# Side-chain swaps in a nanobody against a DUF6869 domain protein

The starting design is a 112-residue nanobody (VHH) with no reliably predicted position on its target, a DUF6869 domain-containing protein from Gammaproteobacteria. All structures and binding outcomes here are computed rather than measured, so experiments could show something different.

Target sequence: MENNSYKIKTDELSKEWIEAYTNEESNDVDLHWAIEYVIELAYKSNYDELWKFIKHTYQQDILQKIISILAAGPMEDLLLKAGEQYIDDIKELARKYPKFNYLLGGVWQNYISADVWMRVLKARNEAW

Starting binder sequence: EVQLVESGGGLVQAGGSLRLSCVASGITVSNRNMAWYRQPPGNERDWVATIRRYGTAYADSVKGRFTVSRDNAKNTLYLQMNSLEPEDTATYYCWDYRKNIWGQGTLVTVSS

The two are predicted to dock like this:
């Protein structure tokens, strides 16, 4: 059964996801629905929606903390699970847009394939 | 309203030095992610250096020759460029990560 939140517009999801991490009170035992939704995009192979979410969210006026989470979570998930499919688009965005290039600086290899990882390293200006 | 204004460019002989300035208004440069880029004539913009709250990073082509820094009291970002080479000829821009804005640029010409 598909989740009703599957119909959420990308800009609305992005705003709620950012707000969830901005208003972090660690006394909640449950994840915020937007965080769970984005995690499920990777698990359910909804890579096109995950990619749209990443592309919208990195552009927002967000703090270092938030872009770090975007890099280490959704961006790494996309690269791990679908990296070969998206790496050419990722390379092009990193050349054209400094803010996207900066996002890649927070990505770690972890279990990303050696081939995709080498392409990430070539595309980005710096690690941070 | 946020503005970045670069200055300090000019004509310099190879081996010389220049210091570029980027004066910010509408934001405080303190602790911000900011960067210098350059655009050589007829080419794409290339990354030069980044300054973050807790570090700096440099393109391989400028390591050891260029230094990025900031003066919080003057709300200004600097790029000290030493041992300049003709290949450093470009328009230099400062960039703010958070606001995703550029300055107008300042031209550096390095002659042999």
């Amino acid at each position: 059964m598909e989740n009703n939140s599957y119909k959420i517009k990308t800009d609305e999801l992005s705003k709620e996801w950012i707000e969830a991490y901005t208003n972090e009170e660690s006394n909640d035992v449950d994840l915020h629905w937007a965080i769970e939704y984005v995690i499920e995009l990777a698990y359910k192979s909804n890579y096109d929606e995950l990619w749209k979410f990443i592309k919208h969210t990195y552009q927002q006026d967000i703090l270092q903390k938030i872009i770090s989470i975007l890099a280490a979570g959704p961006m790494e998930d996309l690269l791990l699970k679908a990296g070969e499919q998206y790496i050419d688009d990722i390379k092009e965005l990193a050349r054209k847009y400094p803010k996207f290039n900066y996002l890649l600086g927070g990505v770690w290899q972890n279990y990303i394939s050696a081939d995709v990882w080498m392409r990430v390293l070539k595309a980005r200006n710096e690690a941070w | 309203e946020v503005q970045l204004v670069e200055s300090g460019g000019g004509l310099v002989q190879a081996g010389g030095s220049l210091r570029l300035s980027c004066v910010a208004s509408g934001i405080t440069v303190s602790n911000r992610n900011m960067a210098w880029y350059r655009q050589p004539p007829g080419n794409e913009r290339d990354w030069v250096a980044t300054i973050r709250r807790y570090g700096t990073a440099y393109a391989d082509s400028v390591k050891g020759r260029f230094t990025v820094s900031r003066d919080n009291a003057k709300n200004t970002l600097y790029l000290q460029m030493n041992s300049l080479e003709p290949e450093d000829t470009a328009t230099y821009y400062c960039w703010d990560y958070r606001k995703n804005i550029w300055g107008q640029g300042t031209l550096v010409t390095v002659s042999s």

Residues are numbered sequentially along each chain, not by an antibody scheme. Each step applies one or more swaps to the best design so far, called the reference, and is compared with it.

## The CDR2 and CDR3 loops

Step 1 makes R52N in the binder's CDR2, and the variant is predicted to associate with the target less readily than the reference. A long, positive side chain becomes a short, neutral amide. Neither design can be placed reliably, so no contact explains the loss, and R52 stays.

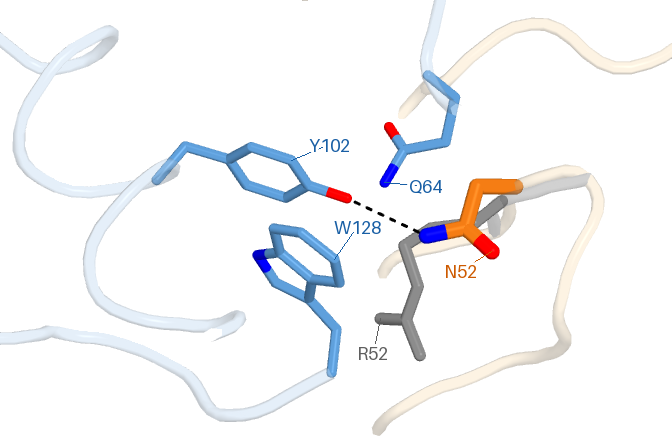
R52N near target Q64, Y102 and W128, with the old binder laid onto the new pose, the old side chain in gray, the new one in orange and target residues in blue. Throughout, dashed lines are the polar contacts of just the one model drawn; the discussion ignores those that don't recur across predictions.

Step 2 is Y97Q in CDR3. Put simply, it is expected to make the binder stick less tightly. The swap gives up an aromatic ring for a flexible polar group, but the binding position remains uncertain and offers no structural explanation. The swap is dropped.

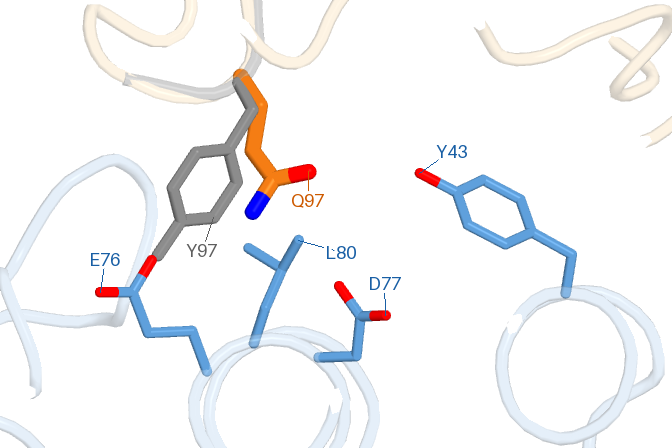
Y97Q near target Y43, E76, D77 and L80, with the old binder laid onto the new pose.

Step 3 introduces K99T in the binder's CDR3, and its predicted binding underperforms the reference. Threonine removes a positive charge and shortens the side chain. There is again no dependable interface to interpret, and the starting design remains the reference.

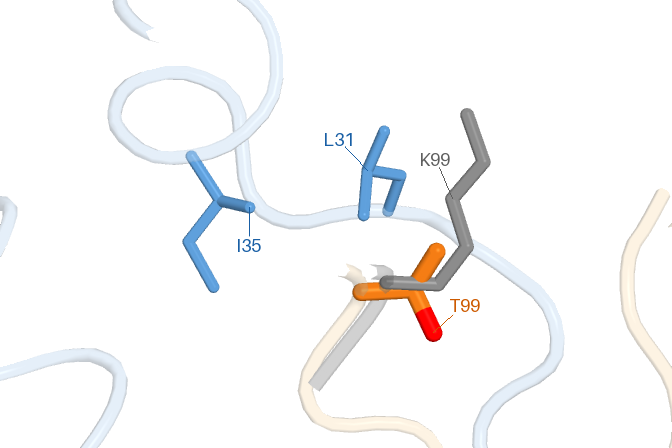
Binder swap K99T near target L31 and I35, with the old binder laid onto the new pose.

## The surface around target Y102

Step 4 makes N33I in CDR1. With this swap in place, the binder is predicted to hold the target more tightly. It now takes up a defined position, with I33 resting against target Q64 and Y102, both in helices. Isoleucine plausibly suits the tyrosine ring and the methylene groups of glutamine better than a polar asparagine does. N33I is carried forward.

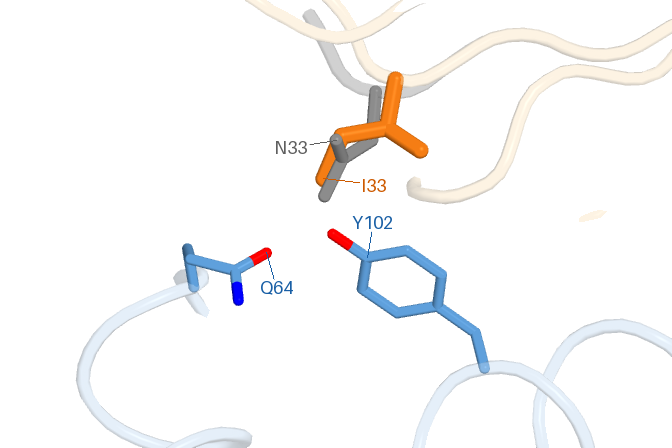
N33I with target Q64 and Y102.

Step 5 combines I33P+R52Q, and the computed outcome is a greatly destabilized complex. In the reference, I33 meets target Q64 and Y102, while binder R52 lies against target Y102 and W128 and forms a salt bridge with target E126. The variant has no dependable placement. Proline may distort CDR1, and glutamine cannot form the salt bridge, but the two effects are not separated. Both swaps are discarded.

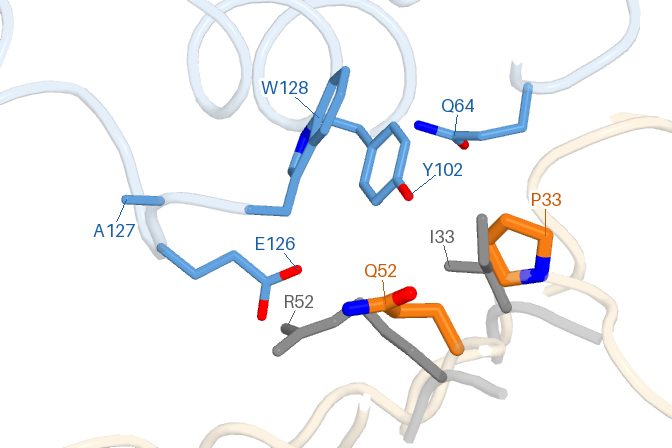
I33P+R52Q with target Q64, Y102, E126, A127 and W128.

Step 6 makes Y97F in CDR3, and the variant is predicted to associate far more readily than the reference. Binder Y97 already lies against target K99 and Y102. F97 keeps both contacts, reaches target I67 and adds a backbone hydrogen bond to target K99. The two side chains differ only by a hydroxyl, which suggests that a wholly nonpolar ring settles better into this site. Y97F joins the reference.

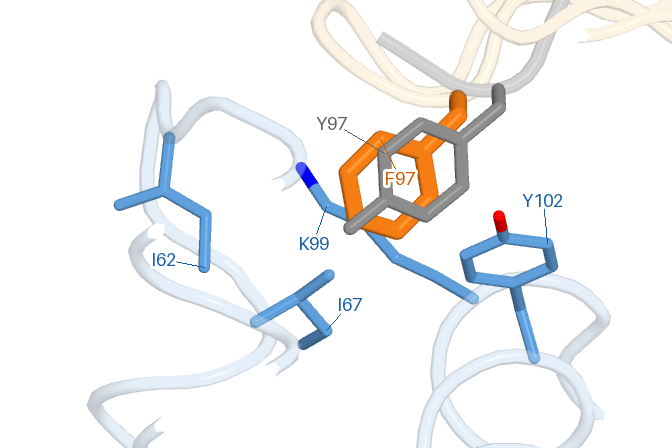
Y97F with target I62, I67, K99 and Y102.

## The target loops at E126 and D61

Step 7 pairs R53E+A57S in CDR2. In simple terms, the pair is predicted to make the binder stick more tightly. Binder position 53 has no steady contact with the target before or after the swap. At position 57, serine keeps alanine's packing against target E126 and adds a hydrogen bond to it, a natural pairing for a hydroxyl and a carboxylate. That bond is a plausible contributor, although the charge reversal at 53 could also matter. Both swaps are kept.

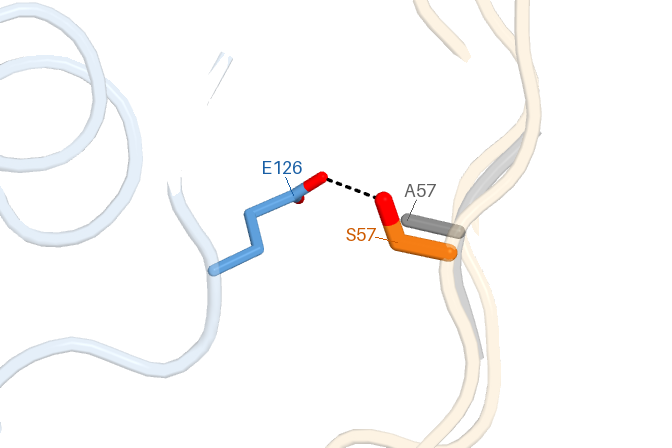
A57S with target E126.

Step 8 introduces F97A+R98Y in CDR3, and modelled binding falls far short of the reference. Before the swaps, F97 touches target I67, K99 and Y102, and binder R98 lies along target D61 and L63, forming a salt bridge with D61. Both also make backbone hydrogen bonds to target K99. Afterwards the binder cannot be placed reliably. Losing the ring at 97, the positive charge at 98 or both could be responsible, and the pair is rejected.

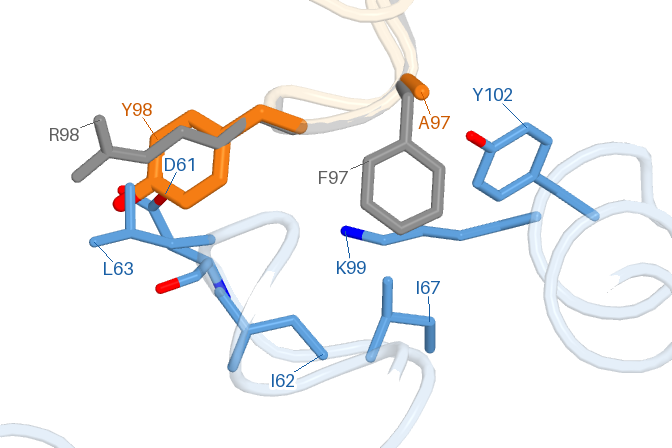
F97A+R98Y laid onto the earlier design's pose, with target D61, I62, L63, I67, K99 and Y102.

## Contacts along target Q64, I67 and Y102

Step 9 makes R52D in CDR2. Once the swap is made, the binder is expected to grip the target more tightly. Arginine's packing against target Y102 and W128 is lost, along with its salt bridge to target E126. Aspartate instead hydrogen bonds to Y102 and touches target Q64, and binder Y54 also gains contact with Q64.

Charge alone would argue against this swap, since D52 sits close to the similarly negative target E126. A reasonable inference is that the short hydrogen-bond acceptor lets CDR2 fit well enough to outweigh the repulsion. R52D enters the reference.

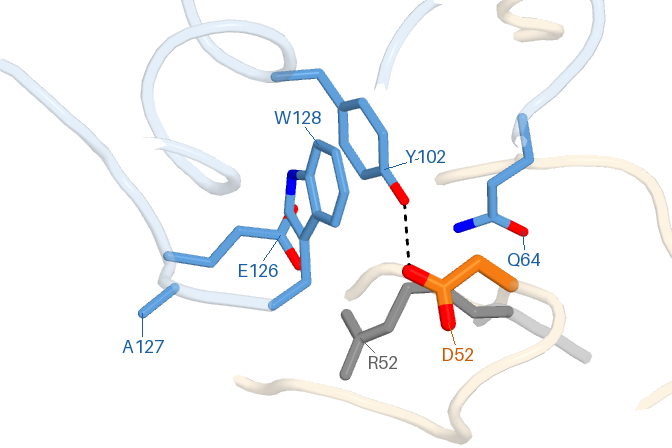
R52D with target Q64, Y102, E126, A127 and W128.

Step 10 is the reversal F97Y, and its predicted effect is to destabilize the complex severely. In the reference, F97 nestles among target I62, I67, K99 and Y102, whereas the tyrosine variant has no well-defined position. As in step 6, the hydroxyl appears costly, perhaps because it is hard to accommodate beside two isoleucines. F97 is retained.

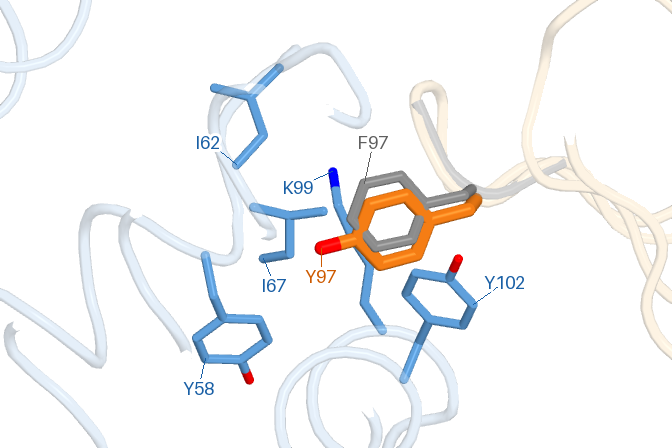
F97Y laid onto the earlier design's pose, with target Y58, I62, I67, K99 and Y102.

Step 11 combines I33V+F97Y, giving a variant predicted to associate far less readily than the reference. The binder shifts on the target. The smaller V33 keeps target Y102 but loses Q64. Y97 keeps target I67, K99 and Y102, as well as the backbone hydrogen bond, but loses I62. F97Y alone causes a large predicted loss in step 10, so the share due to valine is unknown. Neither swap is kept.

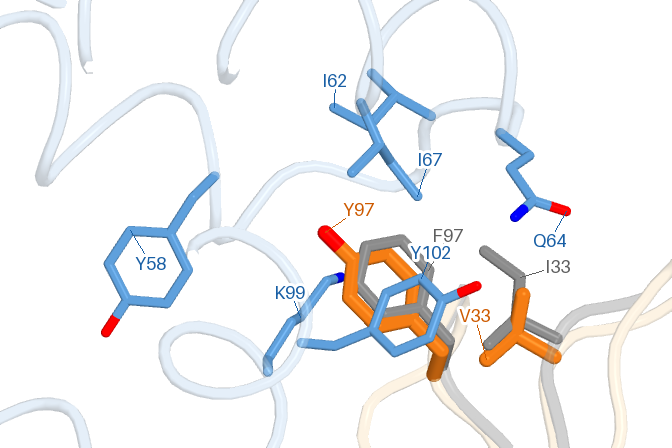
I33V+F97Y with target Y58, I62, Q64, I67, K99 and Y102.

Step 12 is D52E. Put plainly, the binder is computed to stick less tightly. Glutamate preserves the hydrogen bond to target Y102 and stays near target E126, but no longer touches target Q64. Binder Y54 also loses Q64, and F97 loses target I62. With the charge unchanged, the extra methylene seems to disturb the fit beyond its own position. D52 stays.

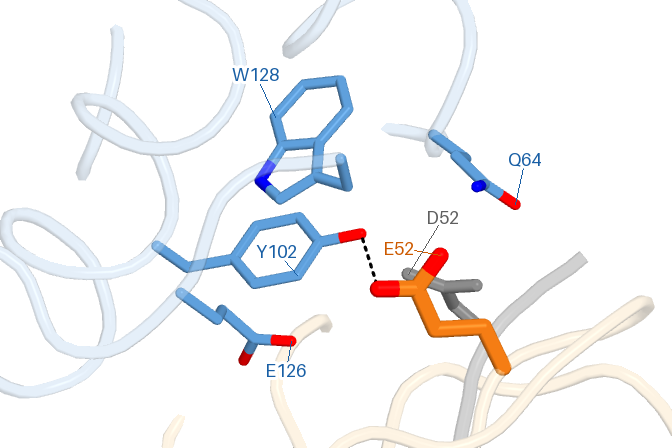
D52E with target Q64, Y102, E126 and W128.

## CDR1 and its flanking loops

Step 13 introduces I33S+R98K, and predicted binding underperforms the reference by a wide margin. The reference has I33 against target Q64 and Y102, while R98 pairs with target D61, touches I62 and L63, and makes a backbone hydrogen bond to target K99. The variant lacks a reliable placement. Serine offers little nonpolar surface, and lysine keeps the charge without arginine's broad guanidinium group. Either could contribute, and both are dropped.

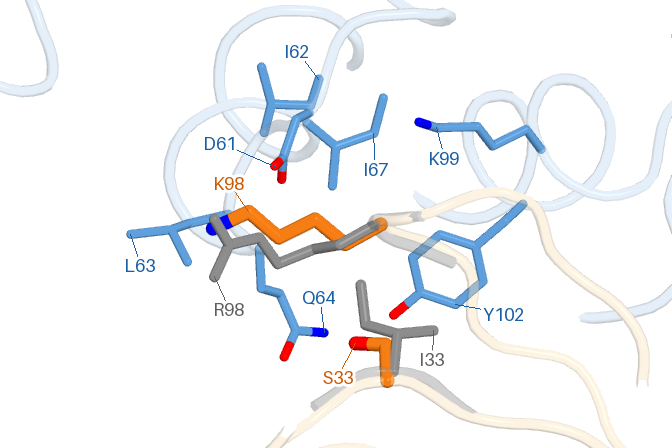
I33S+R98K laid onto the earlier design's pose, with target D61, I62, L63, Q64, I67, K99 and Y102.

Step 14 restores two starting residues through I33N+S57A. With these in place, the binder is predicted to hold the target far more loosely, and its position becomes uncertain. The swaps remove both the nonpolar side chain facing target Q64 and Y102 and the hydroxyl available to target E126. The result agrees with steps 4 and 7 without showing which loss matters more. The reference is unchanged.

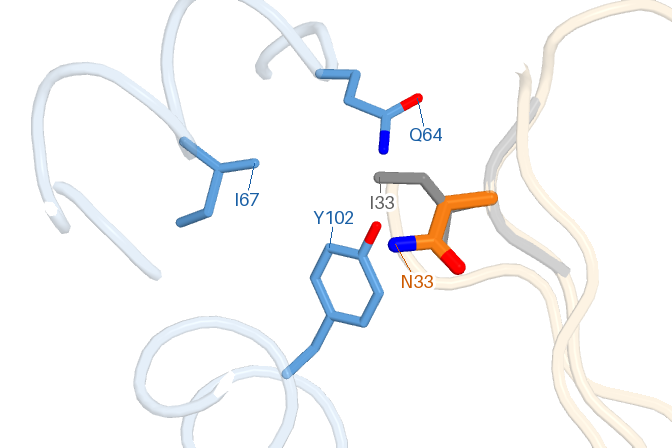
I33N in the variant laid onto the earlier design's pose, with target Q64, I67 and Y102.

## Binder positions 52 and 97 beside target Y102

Step 15 makes D52V, and the modelled outcome is a less stable complex. Valine is close to aspartate in size, but its side chain cannot hydrogen bond. It only grazes target Y102 and no longer meets target Q64. Packing is also lost between binder Y54 and target Q64, binder S57 and target E126, and binder R98 and target I62. Compactness alone thus appears insufficient here, and the swap is discarded.

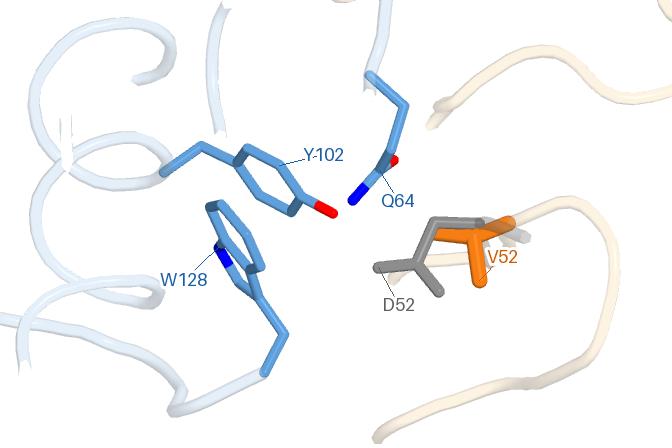
D52V with target Q64, Y102 and W128.

Step 16 makes F97V, and the variant is expected to associate far less readily than the reference. Phenylalanine spans target I62, I67, K99 and Y102, while the valine variant cannot be positioned with confidence. Valine is nonpolar too, so the site probably also requires the reach and flat face of the ring. F97 stays.

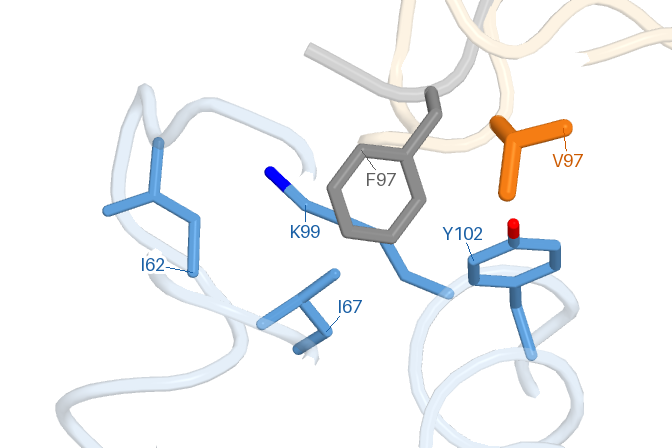
F97V laid onto the earlier design's pose, with target I62, I67, K99 and Y102.

Step 17 is D52G. In short, it is predicted to make the binder stick much less tightly. Where aspartate touches target Q64 and hydrogen bonds to target Y102, glycine makes no lasting contact, and binder F97 loses target I62 as well. Any relief of the repulsion from target E126 apparently fails to compensate, and glycine may also loosen CDR2. The swap is rejected.

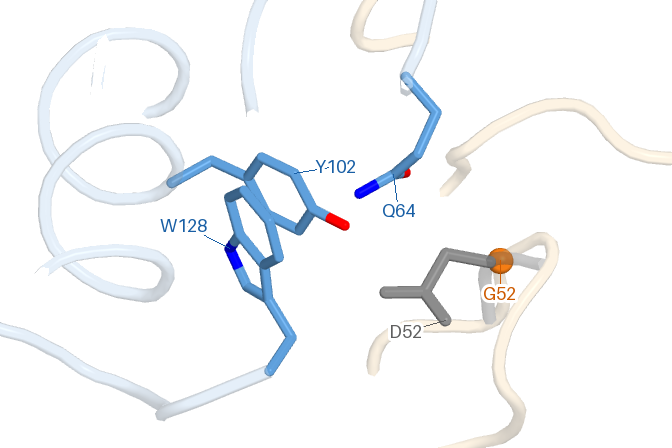
D52G with target Q64, Y102 and W128.

## The whole interface

The best design overall is the reference established in step 9. It carries N33I+R52D+R53E+A57S+Y97F, has a confidently modelled interface and is predicted to bind far better than the starting design.

Final binder sequence: EVQLVESGGGLVQAGGSLRLSCVASGITVSNRIMAWYRQPPGNERDWVATIDEYGTSYADSVKGRFTVSRDNAKNTLYLQMNSLEPEDTATYYCWDFRKNIWGQGTLVTVSS

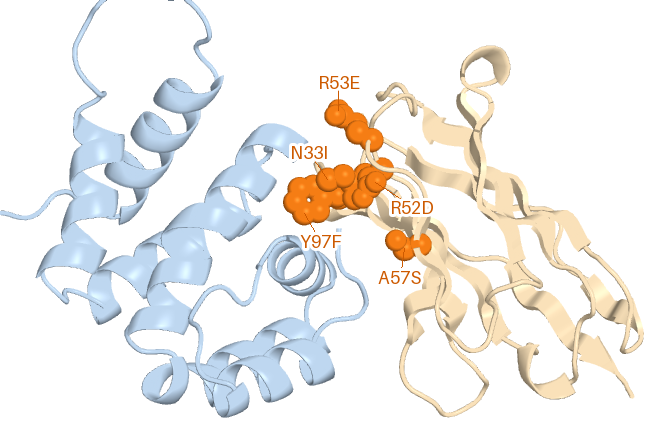
The whole final complex, with the target in pale blue, the binder in pale orange and the side chains that differ from the start as orange spheres.

In this complex, binder E53 touches target Q64 and makes a backbone hydrogen bond to it. Binder Y54 lies against target Q64 and W128 and hydrogen bonds to target S68, while binder T50 joins S57 in hydrogen bonding to target E126. In CDR3, binder K99 joins R98 in a salt bridge with target D61, and binder W95 and N100 touch target K99.

The framework also takes part. Binder Y37 and W102 meet target P98 alongside CDR3's W95, binder W47 rests on target N125 and E126, and binder E44 forms a salt bridge with target R95. These framework positions are never varied, so their importance is untested.

## What the target favors

The predictions favor a binder that surrounds target Y102 with three complementary side chains: a branched nonpolar isoleucine at 33, a short hydrogen-bonding aspartate at 52 and a phenylalanine ring at 97 that also reaches target I62 and I67. Around this core, they favor a small hydroxyl at binder 57 facing target E126 and an arginine at binder 98 facing target D61. Those two preferences, like that for glutamate at 53, rest on paired swaps and are less certain.

The predictions disfavor adding a hydroxyl to the ring at binder 97 or replacing that ring with a smaller or polar group. They also disfavor lengthening the aspartate at 52, making it nonpolar or removing its side chain. Polar residues and proline at 33 appear best avoided, although only asparagine is compared with isoleucine in isolation. At position 52, close fit and a well-placed hydrogen bond seem to count for more in predicted binding than a charge that complements target E126.